# Designing a minibinder against a TIGR00266 family protein

Target, a TIGR00266 family protein from Nitrososphaerota (possibly a single domain of it): MEYEIVKNPMGLIEFSLNKNEKITAEAAAMVYMKGNIVTETRMRKGGFFKSLKAAALGGESFFVNEFIAEEDDCKLGLTGNMLGDIEVIDVDEEFIVQSGSFVGSTTDVTLDTAWQGFTKGIFGSNLFMLKTVGAGKMFVNGWGGILKKQLGSGEKMILDNYQLVALSSTAGYRVTKHGSMKTTLFGGDALVIEIVGPGTVYLQTKNIMEFVRALIPFLPKRN

Starting design, a 65-residue minibinder: MNLEEGIERLEELRDNGRISDENYDAAVSHLRDMAKILGDNYDISISVDDDKDELTIVIRKSPKR

Structure prediction before any mutation:
């Protein structure tokens, strides 16, 4: 299996697949297929769907497909829903990844769908964190650019909650409300994440909530 | 089976209590999205394993007409 990320920062991942090669992808990630590619989707009944639906944006469920090439020279194009970079993470240790940022992975990397994470505490929304299992490559999407930061043992970083993409599980984290009684400026909860190394942090350079706030004055008033 | 038959199968599974309403909504949305992208040259297979608590959907290329 070979891959190339093209047209960053508005990127797409193009895979070249030969017979029996496989890629795991988020349900809505496919842009195109060329060649004989079978898709297989597995979902846990009831419990997992409830958890994912409660955390998903707008009632959409999170689940993954396997794309399996049944002949040589297949092509698969994947992307995410965010206007920004696609980045590859070498998963040689467990990572915690924002469900909205996950695009796909090599088949030796799976997502622990029974793991529930700290969804409410980090995002204050329907987004949740997924934990990786296994080793391989994971492809993520973010708003704007994606930056990789290394933290040494005891090294600290404070990050806006909407800027987190992925975090190695070796890092410690704590979610807190930012500031004093004046933290209610502009009508939003100001959550921050304090991260303590050792570990790797992937963050996105743009905040979707700030973008939405800038658009609101231009939207039609609801009836 | 085709998209319409796939949706009918999912309705039966939901009505018989073998999948949840949430499973049904997600699966139908997935089938509709895939049908838009793939056209009508694919077959859909749907199975449920109650012991593993798992719903599986497979989409394969149809034989040429």
């Amino acid at each position: 299996m070979e891959y190339e990320i093209v047209k960053n920062p508005m990127g797409l991942i193009e895979f070249s697949l030969n017979k029996n090669e496989k890629i795991t992808a988020e349900a809505a990630a496919m842009v195109y297929m060329k060649g004989n590619i079978v898709t297989e989707t597995r979902m846990r009944k009831g419990g997992f769907f409830k958890s994912l639906k409660a955390a998903a944006l707008g009632g959409e469920s999170f689940f993954v497909n396997e794309f399996i090439a049944e002949e040589d020279d297949c092509k698969l194009g994947l992307t995410g829903n965010m206007l920004g970079d696609i980045e590859v993470i070498d998963v040689d240790e467990e990572f915690i990844v924002q469900s909205g940022s996950f695009v796909g992975s090599t088949t030796d990397v799976t997502l622990d769908t029974a793991w529930q994470g700290f969804t409410k505490g980090i995002f204050g929304s329907n987004l949740f964190m997924l934990k990786t299992v296994g080793a391989g490559k994971m492809f993520v999407n973010g708003w704007g650019g994606i930056l990789k930061k290394q933290l040494g043992s005891g090294e600290k970083m404070i990050l806006d909650n909407y800027q987190l993409v992925a975090l190695s599980s070796t890092a410690g984290y704590r979610v807190t409300k930012h500031g004093s009684m004046k933290t209610t400026l502009f009508g939003g909860d100001a959550l921050v994440i304090e991260i303590v190394g050792p570990g790797t942090v992937y963050l996105q350079t743009k905040n979707i909530m700030e973008f939405v706030r800038a658009l609101i004055p231009f939207l039609p008033k609801r009836n | 089976m085709n998209l319409e038959e796939g949706i009918e199968r999912l309705e039966e599974l939901r009505d018989n209590g073998r999948i949840s309403d949430e499973n049904y909504d997600a699966a139908v949305s997935h089938l509709r999205d895939m049908a838009k992208i793939l056209g009508d040259n694919y077959d859909i297979s749907i199975s449920v394993d109650d012991d593993k608590d798992e719903l599986t959907i497979v989409i394969r290329k149809s034989p040429k007409r």

All structures and outcomes here were predicted by a model, and none was measured in an experiment.

The site centered on a target strand running from Ile37 to Arg44. The binder's second strand paired with it and the adjoining loop, with Ile59, Ile57, Leu55 and Asp53 making backbone hydrogen bonds to target Thr39, Thr41, Met43 and Lys45. Alongside, the binder's second helix covered target Met30, Met33 and Phe63. Salt bridges joined binder Asp50 to target Lys45 and binder Arg60 to target Glu70. Every substitution below was made in the binder, on the best design so far.

## Round 1

Asn23 to Asp, Glu54 to Asp and Ile57 to Asp together ranked far worse than the starting design. Asn23, on the helix, had hydrogen-bonded to the backbone of target Arg44. On the strand, Glu54 had formed a salt bridge with target Arg42, and Ile57 had paired with target Thr41. The variant could not be placed reliably on the target. Aspartate is a poor strand former and costly to bury, which may have undermined the pairing.

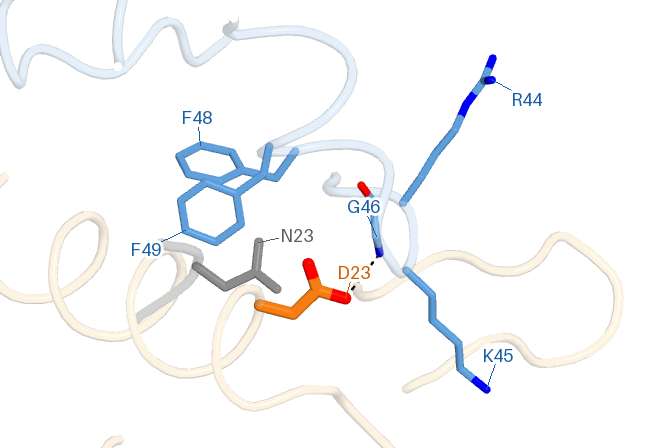
Asn23 to Asp near target Arg44, Lys45 and Phe49, with the old side chain gray, the new one orange and target residues blue. Each close-up shows one of several predicted models, with close polar atoms joined by dashes; the description keeps to bonds found in a majority of the models.

## Round 2

Ser29 to Lys with Thr56 to Trp was predicted to impair binding. Ser29, on the helix, had made no lasting contact, while Thr56 had rested against target Glu40 across the paired strands. No dependable complex emerged. Trading a small, strand-favoring threonine for a bulky ring may have been the problem, but the two substitutions were not separated.

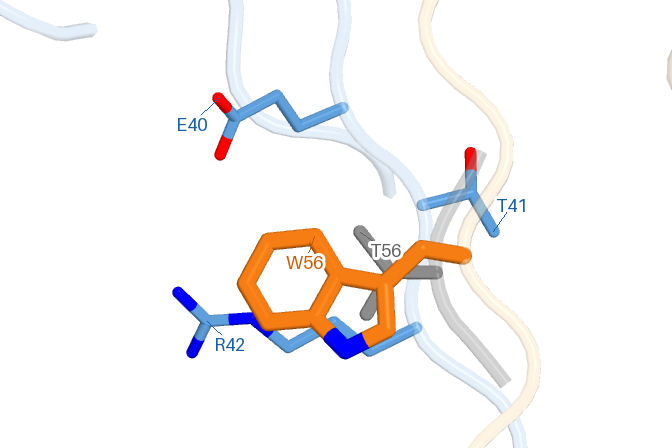
Thr56 to Trp beside target Glu40, Thr41 and Arg42.

## Round 3

With Ile57 to Val and Ile59 to Thr, the design ranked worse. The backbones of these strand residues had bonded to target Thr41 and Thr39, and the variant's position on the target was uncertain. Both replacements suit strands, so the loss of nonpolar bulk supporting the pairing was a plausible cause.

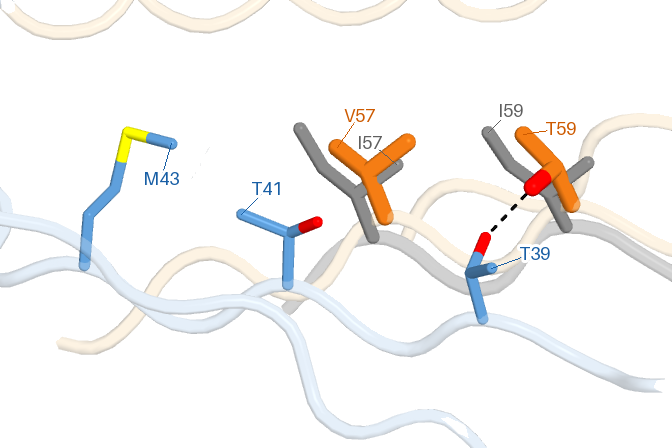
Ile57 to Val and Ile59 to Thr opposite target Thr39, Thr41 and Met43.

## Round 4

Asn23 to Val, Met34 to Asn and Glu54 to Ile left the ranking about level, and the starting design stayed. Val23 gave up the hydrogen bond to target Arg44 and lay against target Met43 and Lys45, while binder Ile19 and Ser20 also engaged that lysine. Ile54 still touched target Arg42, without a salt bridge. On the helix, Asn34 lost methionine's contact with target Met30 and only grazed target Thr39. Gains and losses may have cancelled.

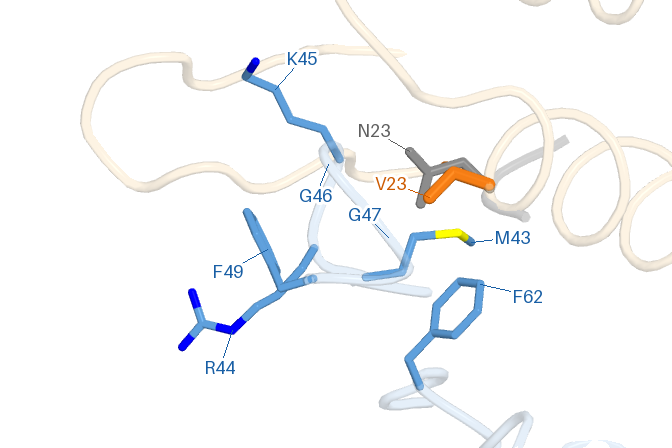
Asn23 to Val near target Met43, Arg44 and Lys45.

## Round 5

Asn23 to Val with Asp33 to His was predicted to improve binding, and both were carried forward. Val23 again exchanged the bond to target Arg44 for nonpolar contact with target Met43, staying against Lys45. In the preceding binder loop, Ile19 met target Lys45, and Ser20 bonded to that lysine's backbone and touched target Gly46. On the helix, His33 brushed target Met30, where aspartate had made no consistent contact.

Valine probably suited the methionine and the hydrocarbon stem of the lysine, and removing a charge near target Met30 may also have helped.

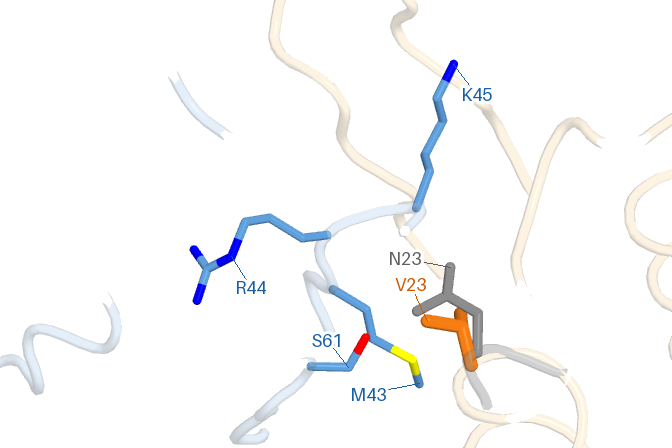
Asn23 to Val near target Met43, Arg44 and Lys45, with the old binder overlaid on the new pose.

## Round 6

Combining Ile37 to Ala, Lys52 to Glu and Leu55 to Phe gave a design that ranked worse. Ala37, on the helix, still reached target Met30, and Phe55 kept the strand's backbone bond to target Met43 while leaning on that residue. Loop residue 52, previously free, now skimmed target Arg44. Binder Ser20 lost target Gly46, and binder Met34 lost target Thr39. Alanine may have covered the target's Met30 too thinly, or the new ring may have shifted the fit.

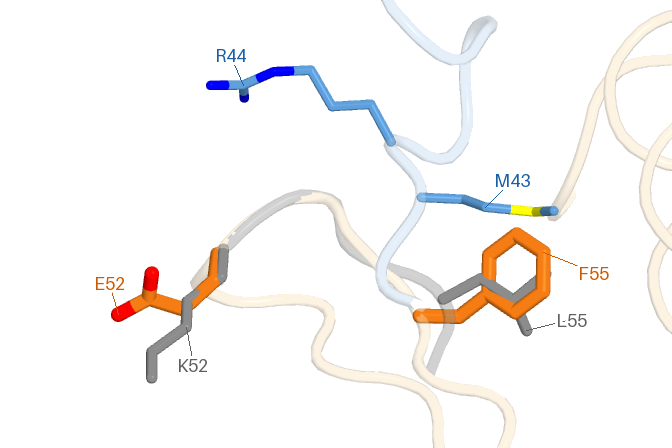
Leu55 to Phe and Lys52 to Glu beside target Met43 and Arg44, with the old binder overlaid on the new pose.

## Round 7

Ile37 to Tyr, Ile57 to Met and Val58 to Trp were together predicted to impair binding. Tyr37 reached target Val31 as well as Met30. Met57 kept the backbone bond to target Thr41 and added packing there, and its strand neighbor Trp58 spread from target Glu40 to Val38 and Ile68. These broader contacts did not explain the decline. All three substitutions removed compact, beta-branched side chains, which might have mattered especially in the strand.

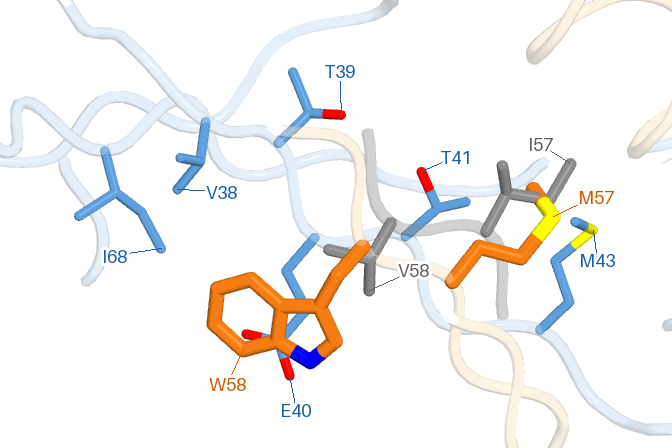
Ile57 to Met and Val58 to Trp with target Val38, Glu40, Thr41 and Ile68.

## Round 8

His30 to Asn, Met34 to Ile and Glu54 to Leu ranked better and became part of the best design so far. In the middle of the helix, Asn30 kept histidine's hydrogen bonds to target Thr41 and Asn65 and also sat against target Phe63. Ile34 stayed on target Thr39 but exchanged Met30 for Phe67. Leu54 lay along target Arg42, as glutamate had.

The smaller amide may have fitted this polar spot more comfortably, and leucine may have matched the arginine's aliphatic portion. No single substitution could be credited.

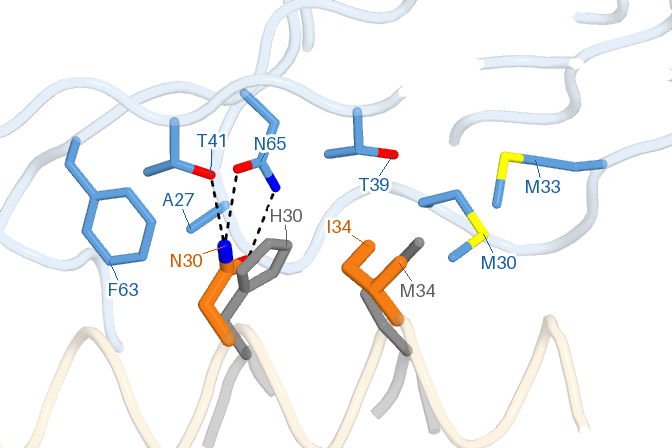
His30 to Asn and Met34 to Ile among target Met30, Thr39, Thr41, Phe63 and Asn65.

## Round 9

Val23 to Glu, His33 to Asp and Leu54 to Asp were predicted to impair binding severely. Val23 and Leu54 had rested on target Lys45 and Arg42. His33 had by now settled against target Ala28 and Met30, with a hydrogen bond to the latter's backbone. The variant had no trustworthy placement. Although acids near lysine and arginine could in principle form salt bridges, the result suggested that nonpolar contact with their long side chains was worth more here.

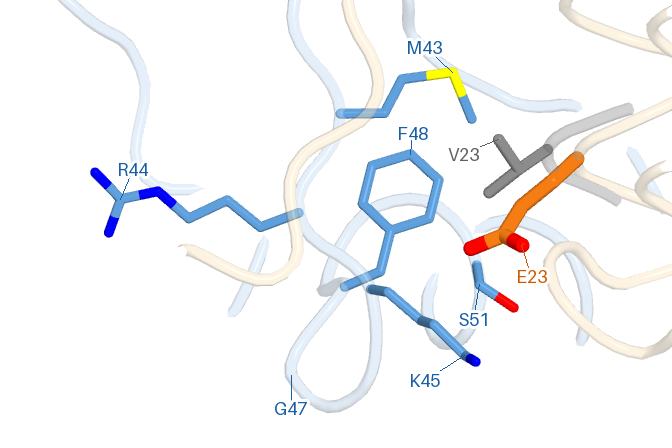
Val23 to Glu near target Met43, Arg44 and Lys45.

## Round 10

After Ala35 to Phe, Leu38 to Ile and Asn41 to Gly, the design ranked better, and all three were kept. Ile38, late in the helix, touched target Met33 just as leucine had. Neither helix position 35 nor loop position 41 held on to the target before or after. Their neighbors did change: Ile34 moved from target Thr39 and Phe67 to Met30, Ile37 gained target Val31, and Tyr42 gained target Met33. The benefit may therefore have been indirect, through reseating the helix end on this hydrophobic patch.

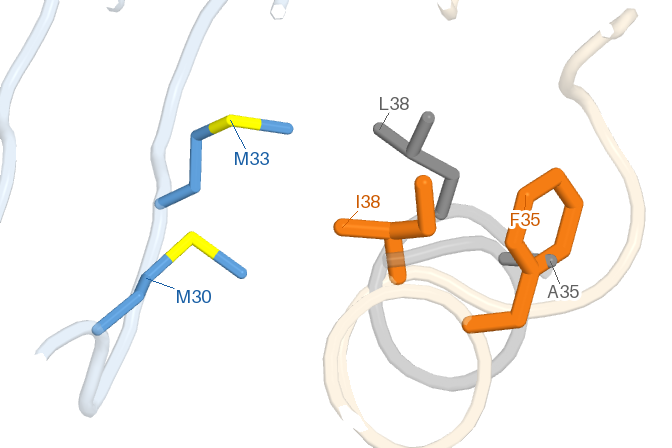
Leu38 to Ile and Ala35 to Phe with target Met30 and Met33.

## Round 11

Ile34 to Thr, Leu54 to Gln and Lys61 to Thr ranked worse as a set. Thr34 and Gln54 retained their target partners, Met30 and Arg42. Toward the strand's end, Thr61 hydrogen-bonded to target Asn36, which lysine had simply touched. The contacts offered no clear explanation, though more polar side chains at 34 and 54 may have packed less favorably.

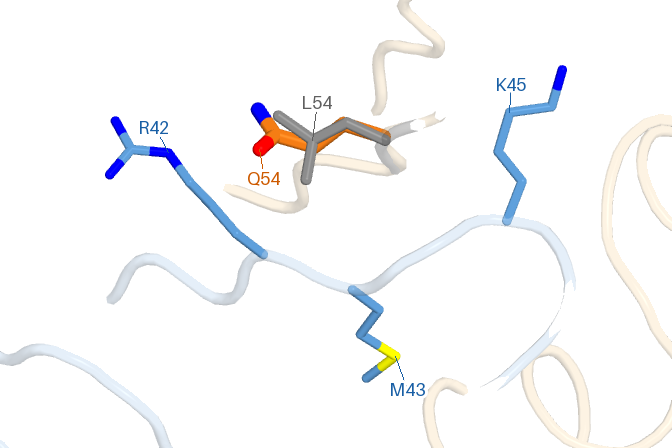
Leu54 to Gln beside target Arg42, Met43 and Lys45.

## Round 12

Predicted binding was essentially unchanged by Ile34 to Met, Ser47 to Thr and Leu54 to Ile, which were not adopted. Met34 stayed on target Met30 and extended to Thr39 and Phe67, while Ile54 touched target Arg44 in addition to Arg42. Position 47, in the first strand, remained unengaged. Positions 34 and 54 appeared to accept more than one nonpolar shape.

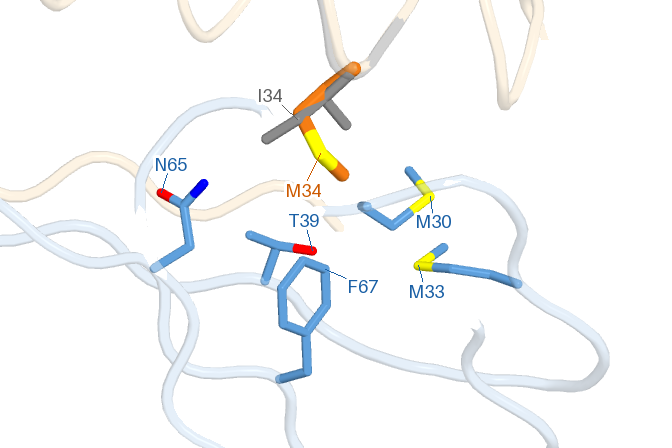
Ile34 to Met among target Met30, Thr39 and Phe67.

## Round 13

Asn30 to Met with Ile37 to Ala ranked far worse. The binder's new Met30 touched target Ala27 and Thr41, but lost asparagine's hydrogen bonds to target Thr41 and Asn65 and its contact with target Phe63. Ala37 kept target Met30 but no longer reached Val31. New contacts from binder Glu22 to target Gly47 and Phe48 did not compensate. Covering polar groups without bonding to them was probably costly, although the shortened residue 37 could have contributed.

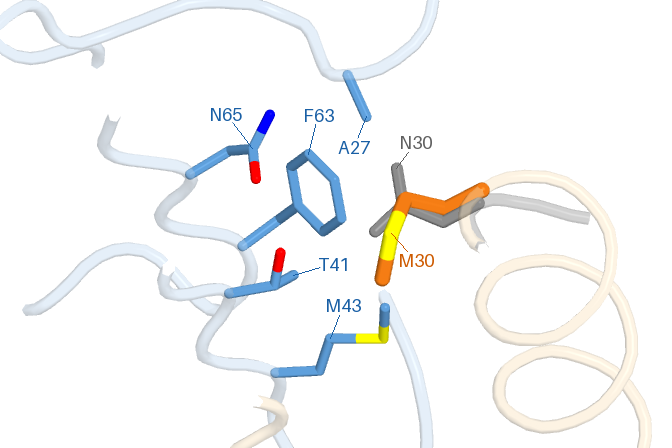
Asn30 to Met among target Ala27, Thr41, Phe63 and Asn65.

## Round 14

For Glu22 to Asp with Asn30 to Ser, binding was predicted to be greatly impaired. Ser30 retained target Asn65 and Phe63 but lost the hydrogen bond to target Thr41. Early in the helix, Glu22 had only grazed the target's loops, whereas Asp22 bonded to the backbone of target Phe48 and touched Phe49. Binder Ala27 also lost target Met43. Serine seemed too short to bridge both polar partners, though a shift caused by Asp22 could not be excluded.

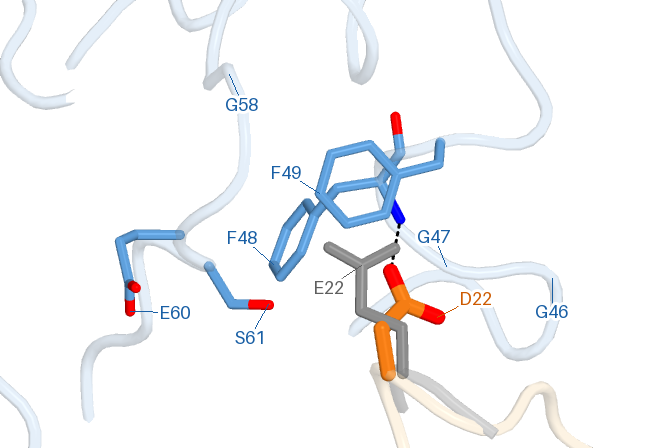
Glu22 to Asp near target Gly47, Phe48 and Phe49.

## Round 15

Arg18 to His, Ile38 to Leu and Tyr42 to Phe produced a design that ranked worse. Loop residue 18 remained at the fringe of target Lys45, and Leu38 still met target Met33. Phe42, in the first strand, lost tyrosine's contact with that methionine. Since this contact had appeared when Ile38 was introduced, either the reversal at 38 or the missing hydroxyl might have loosened it.

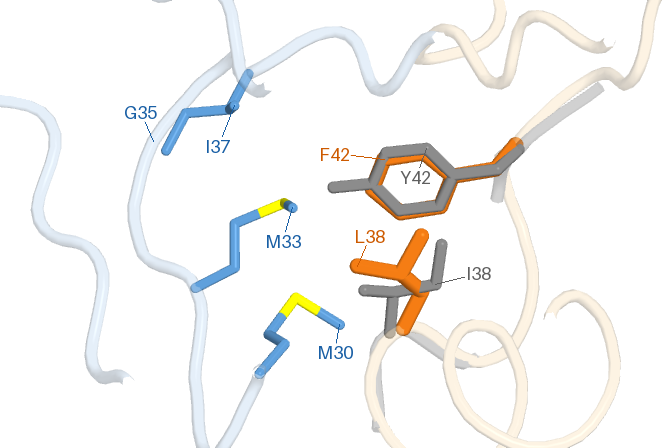
Ile38 to Leu and Tyr42 to Phe near target Met30 and Met33.

## The final design

The overall best design came from round 10 and ranked far better than the start: MNLEEGIERLEELRDNGRISDEVYDAAVSNLRHIFKIIGDGYDISISVDDDKDLLTIVIRKSPKR

It carried Asn23 to Val, His30 to Asn, Asp33 to His, Met34 to Ile, Ala35 to Phe, Leu38 to Ile, Asn41 to Gly and Glu54 to Leu, and its interface was predicted with confidence.

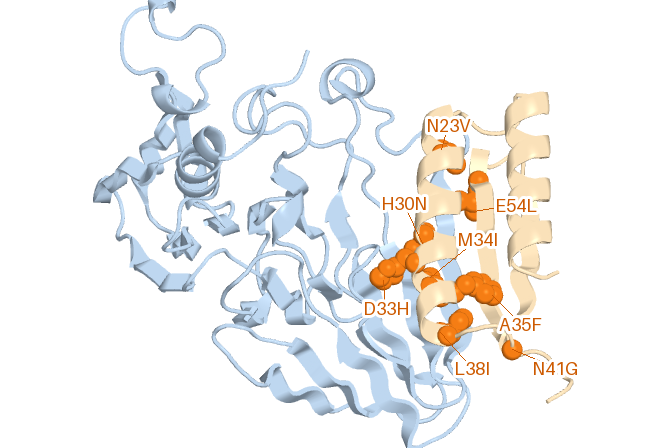
The final complex, with the target pale blue, the binder pale orange and side chains that differ from the start as orange spheres.

## What this target wants from a binder

The predictions favored a binder strand paired through Asp53, Leu55, Ile57 and Ile59 with target Lys45, Met43, Thr41 and Thr39. Beta-branched residues filled positions 56 to 59, and leucine or isoleucine at 54 lay along target Arg42. The flanking salt bridges from binder Asp50 and Arg60 persisted but were never tested.

On the helix, they favored asparagine at 30, bridging target Thr41 and Asn65, with nonpolar packing on either side. Val23 met target Met43 and Lys45, next to the loop contacts of binder Ile19 and Ser20. Isoleucines at 34, 37 and 38, joined by His33 and Tyr42, covered target Met30, Val31 and Met33.

Because substitutions always came in groups, the cautions remained inferences. The predictions disfavored acids at binder positions 23 and 33, aspartate or glutamine at 54, and aspartate or tryptophan within the paired strand. They also went against alanine or tyrosine at 37, and against side chains at 30 that failed to hydrogen-bond to both target partners.